# Fitting a minibinder to a cupin, side chain by side chain

A tryptophan sits in a short helix near the end of our target, a cupin type-2 domain-containing protein from Actinomycetota. With a neighboring methionine and two prolines, it forms a nonpolar patch bordered by loops and a threonine-rich strand. A 67-residue minibinder is modelled against this surface.

The target sequence: MAVNVVDPKKERTTTTPAGTMTALATPTSGSHQLSTWRVRMEPGSTSPEHRIDRDQVWMPVTGGFEVTVDGRTAEVTTGQAVTIPADSLRRVRTGTAPGEALVCMVPGGHASVPGKDGTMPLPWAE

The starting binder: NLFQKSMKKLSPEEKQIAKELMEKYLPGGFNEDDPNVDPAIKDWFVKISMPLVKREAARRRAARQQQ

Here is the predicted structure of the unmutated complex.
């Protein structure tokens, strides 16, 4: 079997007001135990507060991020990594420079928001 | 608004799927006038849901071709 090298693709890219997520190695491309993607956030971006029911590891490759987890805030920049634990309430922000990170997660993670029942899968992670 | 713009781009089948996915994943939906829901959350979920709608529509098309 050939080694499957995954190229980023427009149809596997989801753009939200908070950022742009582009699938890399995921179950759709043959990675059945890990989902990976690239996230880009423009300067001054803020994600909504939300939960995801899997750990996520964020590894910046450009710039840095302010990550708030259950009310506690830390910065993560290139060369570092941060784990955002499953079921934590998180928010991710960029400062005056854009940020890009590689993210990995066990497949099947779903997002939820405070005050609403239900969850949604992450299409870039499938 | 972003929700209305996104819905306009959908076929009738895709609109029905969008309604089904909203009920499945976000029961009760988003009330446009609900002051307790951050507008950025609404936009975020609208954008996340569009690939899911397209994928489900494609799956249903494929299933019809096999009948």
């Amino acid at each position: 079997m050939a080694v499957n090298v995954v190229d980023p693709k427009k149809e596997r890219t989801t753009t939200t007001p908070a950022g742009t997520m582009t699938a890399l190695a995921t179950p759709t491309s043959g990675s059945h135990q890990l989902s990976t993607w690239r996230v880009r956030m423009e300067p001054g971006s803020t994600s909504p507060e939300h939960r995801i029911d899997r750990d996520q590891v964020w590894m910046p490759v450009t710039g840095g991020f302010e990550v708030t987890v259950d009310g506690r805030t830390a910065e993560v920049t290139t060369g570092q990594a941060v784990t955002i634990p499953a079921d934590s309430l998180r928010r991710v922000r960029t400062g005056t420079a854009p940020g890009e990170a590689l993210v990995c997660m066990v497949p099947g993670g779903h997002a939820s928001v405070p005050g609403k029942d239900g969850t949604m899968p992450l299409p870039w992670a499938e | 608004n972003l929700f209305q713009k996104s819905m306009k781009k959908l076929s009738p089948e895709e609109k029905q799927i969008a309604k089904e996915l909203m009920e499945k994943y976000l029961p009760g939906g988003f009330n446009e006038d609900d002051p307790n829901v951050d507008p950025a959350i609404k936009d975020w979920f609208v954008k996340i849901s569009m690939p899911l709608v397209k994928r489900e529509a494609a799956r249903r098309r494929a299933a019809r071709q096999q009948q």

Every structure and outcome here reflects a prediction model's assessment of the interface, and none comes from a laboratory measurement.

At the start, binder Y25 in helix 2 and the loop after it lie along the target stretch from K116 to P121. Helix 3 supplies the other contacts, from binder I41 to R55. Each variant is built on and compared with the best design so far, called the working design.

## 1. What does F45I do in helix 3?

F45I brings a large predicted gain. Isoleucine meets target V113 and M120 just as phenylalanine does, so the likely difference is fit: a smaller aliphatic side chain may settle between them more easily than a ring. Nearby contacts shift too, with binder L26 reaching target V113 and binder V37 replacing F30 against target K116. This variant becomes the working design.

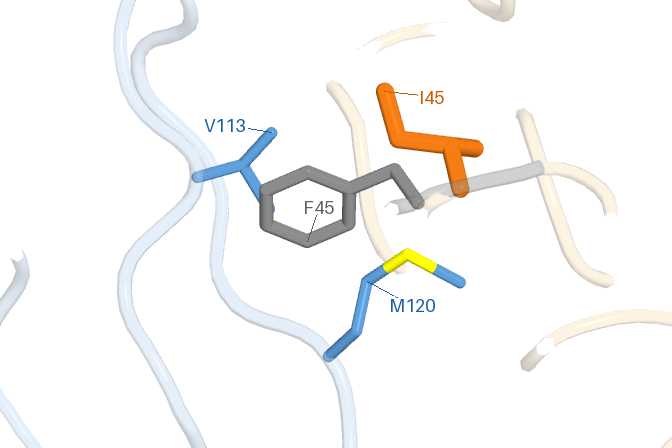
F45I beside target V113 and M120, with the old side chain in gray, the new one in orange and target residues in blue. In every panel, a dashed line is a polar contact in that particular model; a bond that most other predictions lack is treated as absent in the text.

## 2. How do Y25K and R55Y fare together?

With Y25K and R55Y, the binder is far less likely to bind, by the model. In the working design, Y25 rests against target H110, M120 and P121, while R55 in helix 3 forms a salt bridge with target E126. The variant cannot be placed reliably, so either substitution could be responsible.

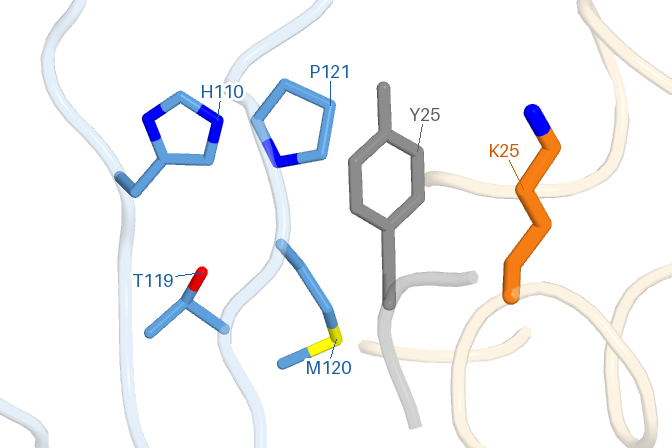
Y25K with target H110, T119, M120 and P121.

## 3. What happens with L26P and I48M?

L26P with I48M scores far below the working design, and its position on the target is uncertain. Binder L26 normally lies against target V113, K116, G118 and M120, and binder I48 covers target M120, P123 and W124. Proline may distort the loop, or flexible methionine may fill the nonpolar patch less snugly.

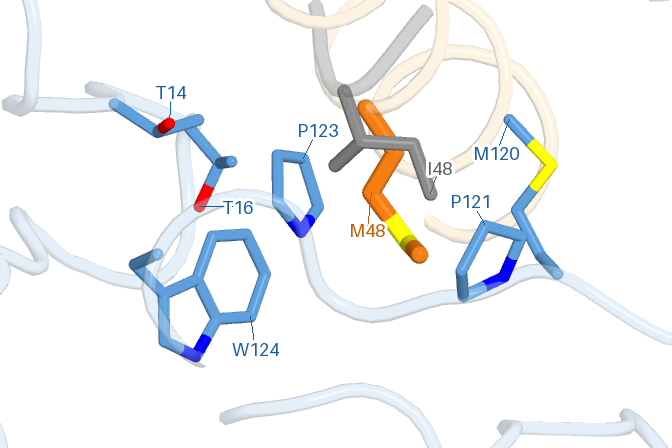
I48M among target residues including M120, P123 and W124.

## 4. What about I41F with L52M?

The modelled interface deteriorates sharply under I41F and L52M, leaving no dependable arrangement to inspect. Both sit in helix 3, where I41 touches target P48 and P114, and L52 touches target P121 and P123. The replacements remain nonpolar, which suggests a problem of size or shape.

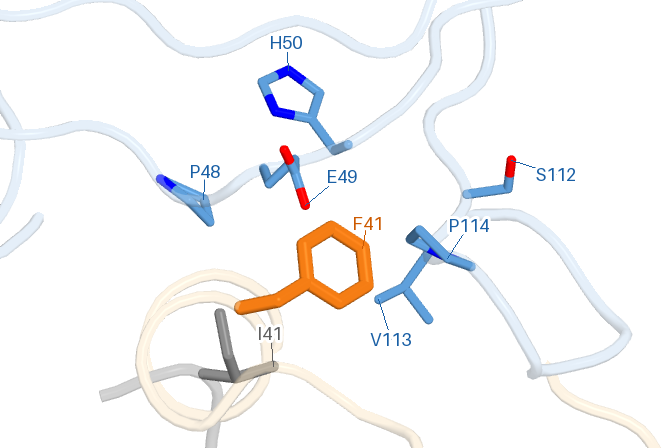
I41F near target P48, H50, V113 and P114.

## 5. Does N36L matter in the binder's loop?

N36L alone causes a large predicted loss. The asparagine only grazes target G115, and leucine finds no stable partner, so direct contacts do not explain the result. Elsewhere, binder Y25, L26 and V37 lose their respective contacts with target H110, V113 and K116. Perhaps asparagine helps set the loop's shape.

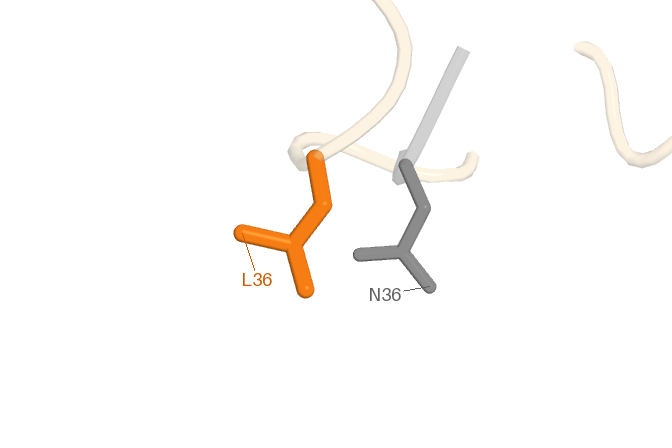
N36L, with no target residue close enough to be drawn.

## 6. Where do L26Q and I41Y lead?

L26Q and I41Y put the variant far below the working design, with no trustworthy placement. Glutamine brings a polar amide where leucine meets target V113 and M120, and tyrosine brings a bulky ring where isoleucine meets target P48 and P114. Either mismatch seems plausible.

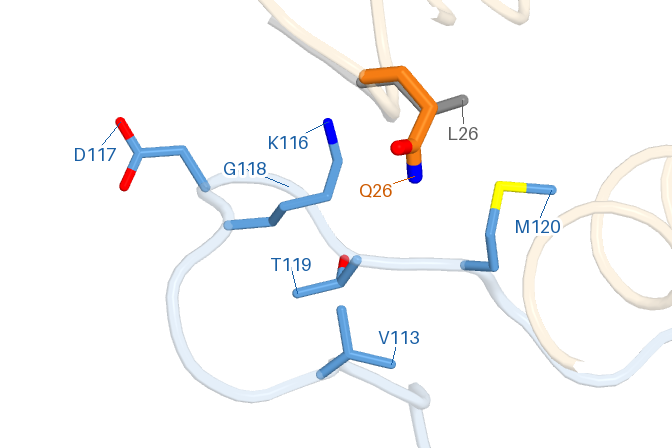
L26Q alongside target V113 and the stretch from K116 to M120.

## 7. What comes of the neighboring substitutions Y25N and L26Y?

Y25N with L26Y makes binding much less likely, by the model, which settles on no clear complex. The pair effectively moves tyrosine one position along. Asparagine is probably too small to cover target M120 and P121 as Y25 does, and the relocated ring may crowd the binder's loop.

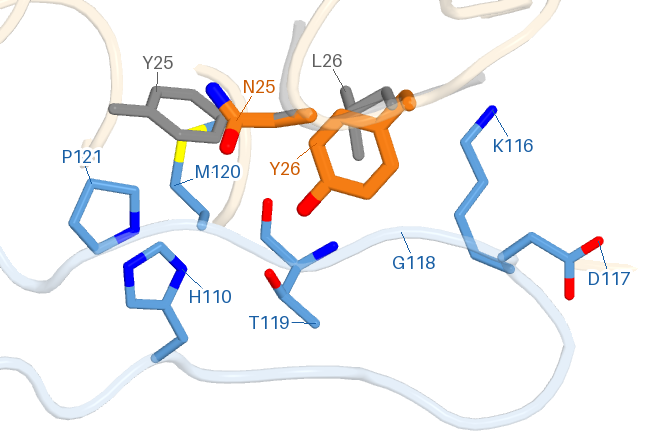
Y25N and L26Y with target H110 and the stretch from K116 to P121.

## 8. How does the interface respond to P27D and K47Q?

P27D and K47Q produce a large predicted loss. In the loop, binder D27 gains backbone hydrogen bonds to target K116 and D117, but places its negative charge near that of D117. In helix 3, Q47 keeps lysine's contact with target T16 and loses T15. Repulsion or reduced strand contact may outweigh the new bonds.

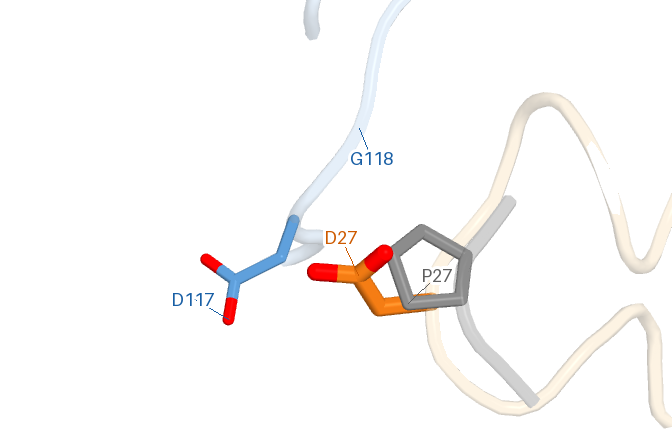
P27D next to target D117 and G118.

## 9. What is the effect of S49L and P51A?

The modelled interface improves with S49L and P51A, and both join the working design. Binder A51 keeps proline's contact with target P123 and adds T14. Binder S49 only brushes target M120, and L49 has no consistent target partner. Both replacements generally favor helices, so they may steady helix 3, though their contributions cannot be separated.

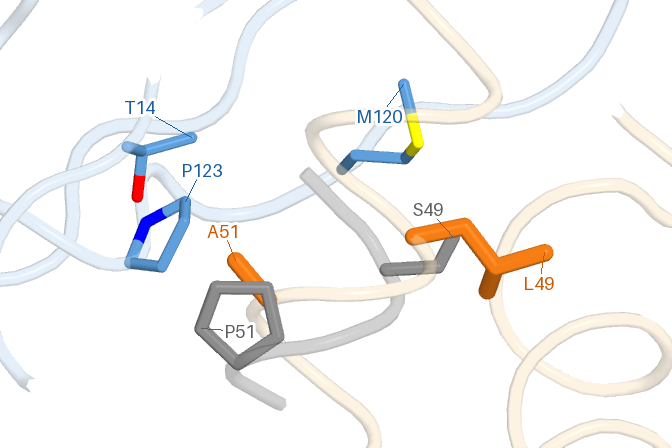
P51A and S49L with target T14, M120 and P123.

## 10. How does G28N pair with I48T?

G28N with I48T scores far below the new working design and yields no reliable binding geometry. Binder G28 makes only glancing contact with target D117, although glycine's flexibility may matter to the loop. Threonine keeps isoleucine's branching but is smaller and polar, probably a poor match for target M120, P123 and W124.

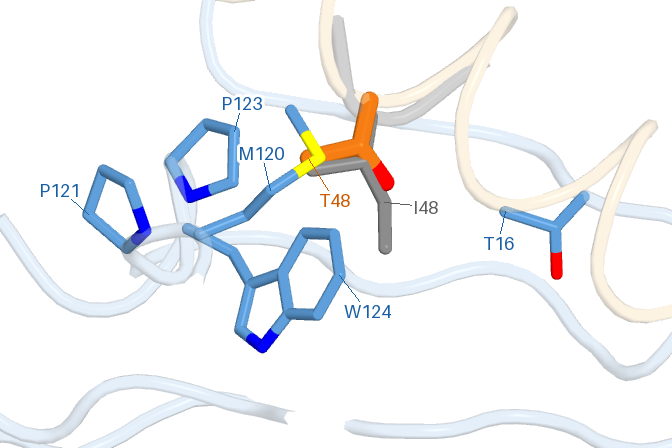
I48T facing target T16, M120, P121, P123 and W124.

## 11. What follows from Y25K and K47L?

Y25K and K47L bring a steep predicted loss. Binder K25 retains the backbone hydrogen bond to target T119 and still touches P121, but the ring's packing against H110, T119 and M120 disappears. Binder L47 meets target T16 as lysine does, while binder D43 loses target P17. The missing ring is a plausible cause, though it is not tested alone.

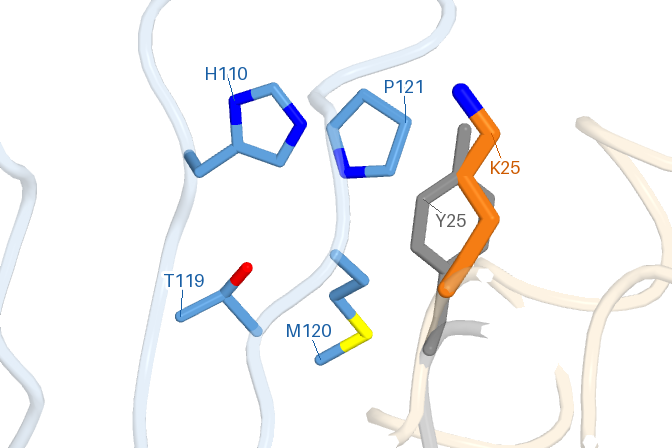
Y25K beside target H110, T119, M120 and P121.

## 12. What do K47Q and R55K change?

Under K47Q and R55K, the modelled interface deteriorates greatly. Binder Q47 still touches target T16. Binder K55 keeps the hydrogen bond to target T28, but loses arginine's packing against R12 and P123 and its salt bridge to E126. Binder R59 loses its bridge to E126 too. Those losses may contribute, but so may K47Q, which also appears in variant 8.

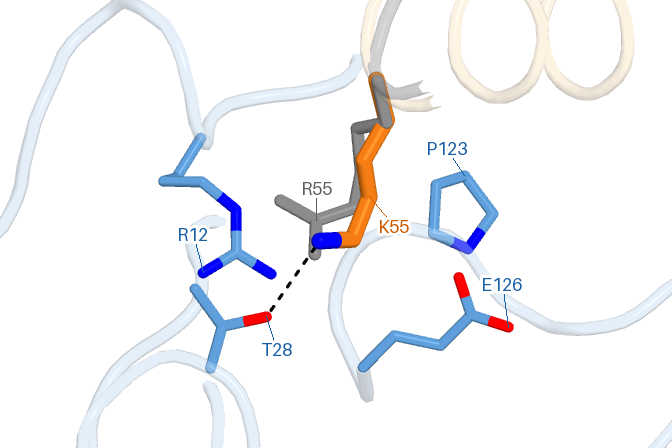
R55K among target R12, T28, P123 and E126.

## 13. Does I45L make a difference?

I45L scores about level with the working design. Leucine keeps the contact with target K116 and gives up M120, while binder L26 picks up target K116. The position appears to accept either aliphatic shape, and the working design retains isoleucine.

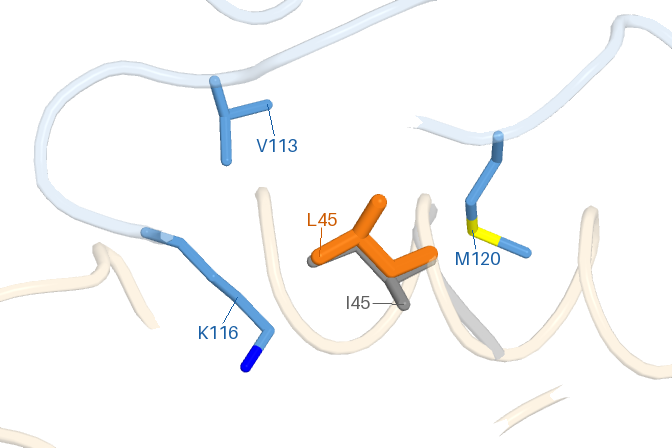
I45L with target V113, K116 and M120.

## 14. How do I41L and R55Q compare with the working design?

I41L and R55Q leave predicted binding essentially unchanged and are not carried forward. Binder L41 stays against target P48 and trades V113 for P114. Binder Q55 gives up the salt bridge to target E126 but hydrogen-bonds to target R12, where arginine puts like charges together. These effects may offset each other, so the bridge from position 55 does not look indispensable.

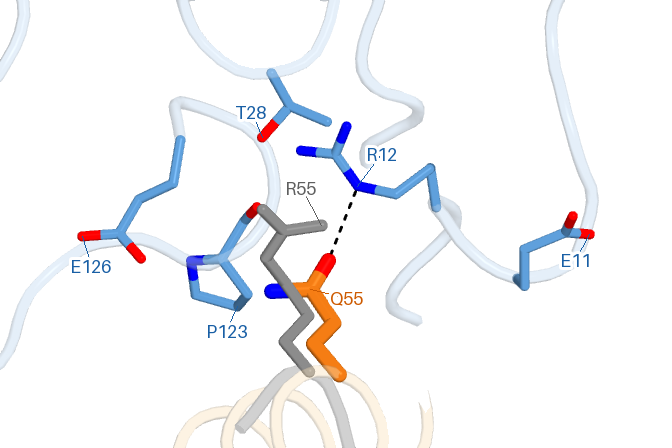
R55Q near target R12, T28, P123 and E126.

## 15. What results from I48L and L52Q?

I48L with L52Q is less likely to bind, by the model. Binder L48 still reaches target M120 and W124 but loses P123. Binder Q52 exchanges nonpolar contact with target P121 for hydrogen bonds to that residue's backbone and to E126. The added polar bonds apparently do not repay the lost packing.

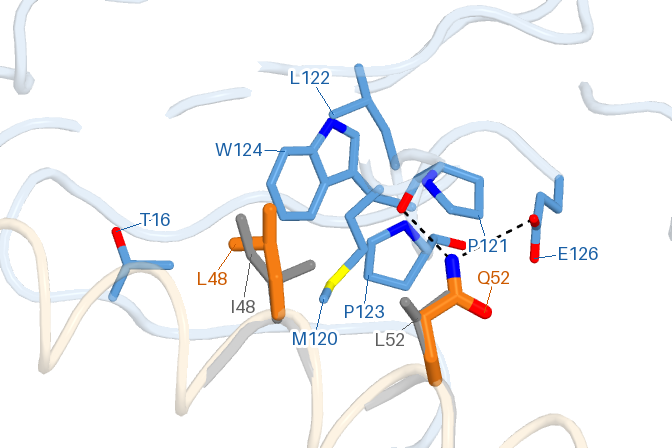
I48L and L52Q with target residues including M120, P121, P123, W124 and E126.

## 16. What if A40V accompanies I48Q?

A40V and I48Q give a large predicted loss. In helix 3, V40 sits against target P17, which alanine only skims. Binder Q48, however, keeps target W124 while losing M120 and P123. A polar amide on this nonpolar patch is the likelier cause, consistent with the other variants that replace I48.

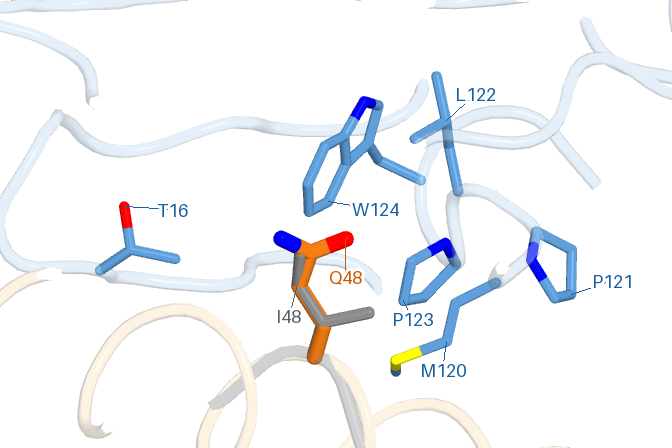
I48Q beside target T16 and the stretch from M120 to W124.

## 17. How does the binder fare with A51L and R55E?

A51L with R55E scores far below the working design, and the model cannot place it with confidence. Leucine may be too large for alanine's spot by target T14 and P123. Glutamate reverses the charge at binder position 55 and could repel target E126.

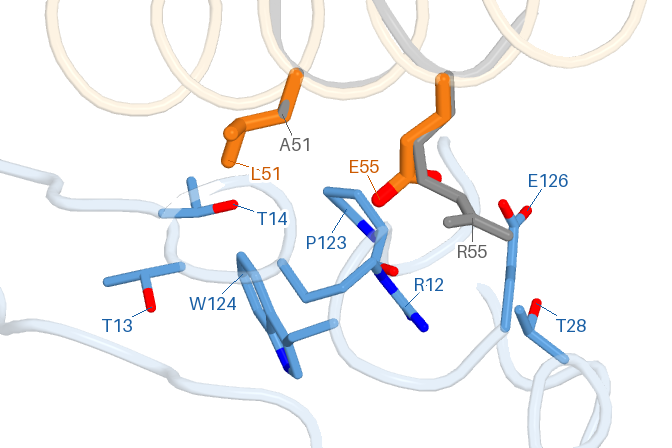
R55E and A51L, laid onto the working design's pose, near target R12, T14, P123 and E126.

## 18. What does Y25Q do alongside R55E?

The modelled interface deteriorates severely with Y25Q and R55E, and the binder sits differently. Binder Q25 leaves the target's T119 to P121 stretch for P17. Binder E55 moves to target P48 and the E49 backbone, forming a salt bridge with target R91. These contacts belong to another arrangement, perhaps adopted because the original anchors are disrupted.

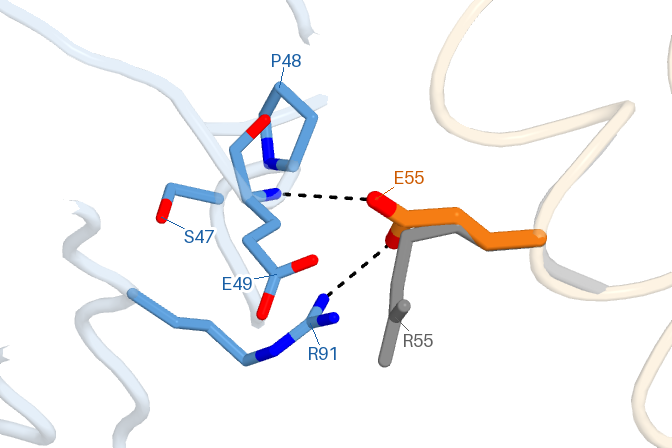
R55E with target S47, P48, E49 and R91, the old binder laid onto the new pose.

## 19. What happens when A40M meets I41V?

A40M and I41V deliver a predicted gain, and both enter the working design. Where alanine scarcely reaches target P17, methionine lies against both P17 and P48. The shorter binder V41 releases target P48 and keeps V113. The neighbors seem to divide this nonpolar surface between them, though neither substitution is tested alone.

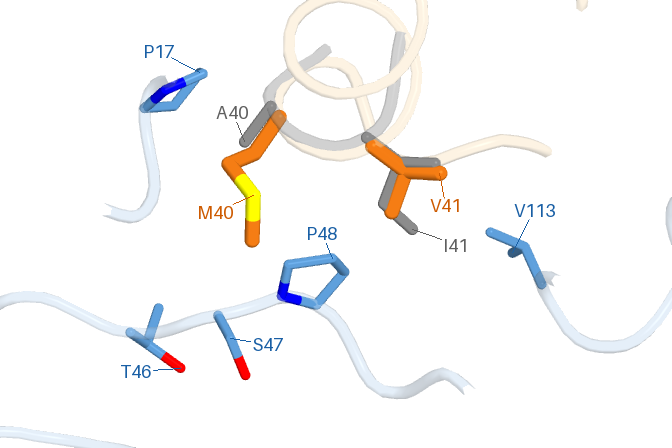
A40M and I41V with target P17, T46, S47, P48 and V113.

## What this target wants from a binder

Variant 19 is the best design overall, carrying A40M, I41V, F45I, S49L and P51A. It scores far above the start, and its interface is predicted with confidence.

Its sequence: NLFQKSMKKLSPEEKQIAKELMEKYLPGGFNEDDPNVDPMVKDWIVKILMALVKREAARRRAARQQQ

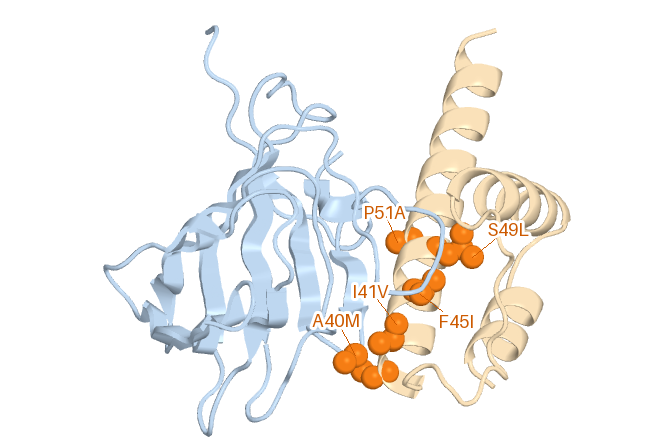
The whole final complex, with the target in pale blue, the binder in pale orange and side chains that differ from the start as orange spheres.

The predictions favor closely fitted nonpolar cover for target M120, P121, P123 and W124. Binder Y25, I48 and L52 supply it, with Y25 adding a backbone hydrogen bond to target T119. Every variant replacing one of these residues scores lower, although each carries a second substitution. At binder position 45, isoleucine is favored over phenylalanine, and leucine does about as well as isoleucine.

Around target P17, P48 and V113, the model prefers a long nonpolar side chain at binder position 40 paired with a compact aliphatic one at 41. It also favors the helix-friendly binder pair L49 and A51. Binder W44 lies against target T16, P48, H50 and V113, but is never varied. At the charged edge, binder R55 and R59 bridge to target E126, and glutamine is tolerated at 55 alongside I41L.

The predictions argue against leucine at binder position 36, despite that position's minimal target contact. More tentatively, since the evidence comes from paired substitutions, they discourage polar residues at binder position 48, aromatic rings at 41, a negative charge at 27 or 55, and replacing L26 or K47.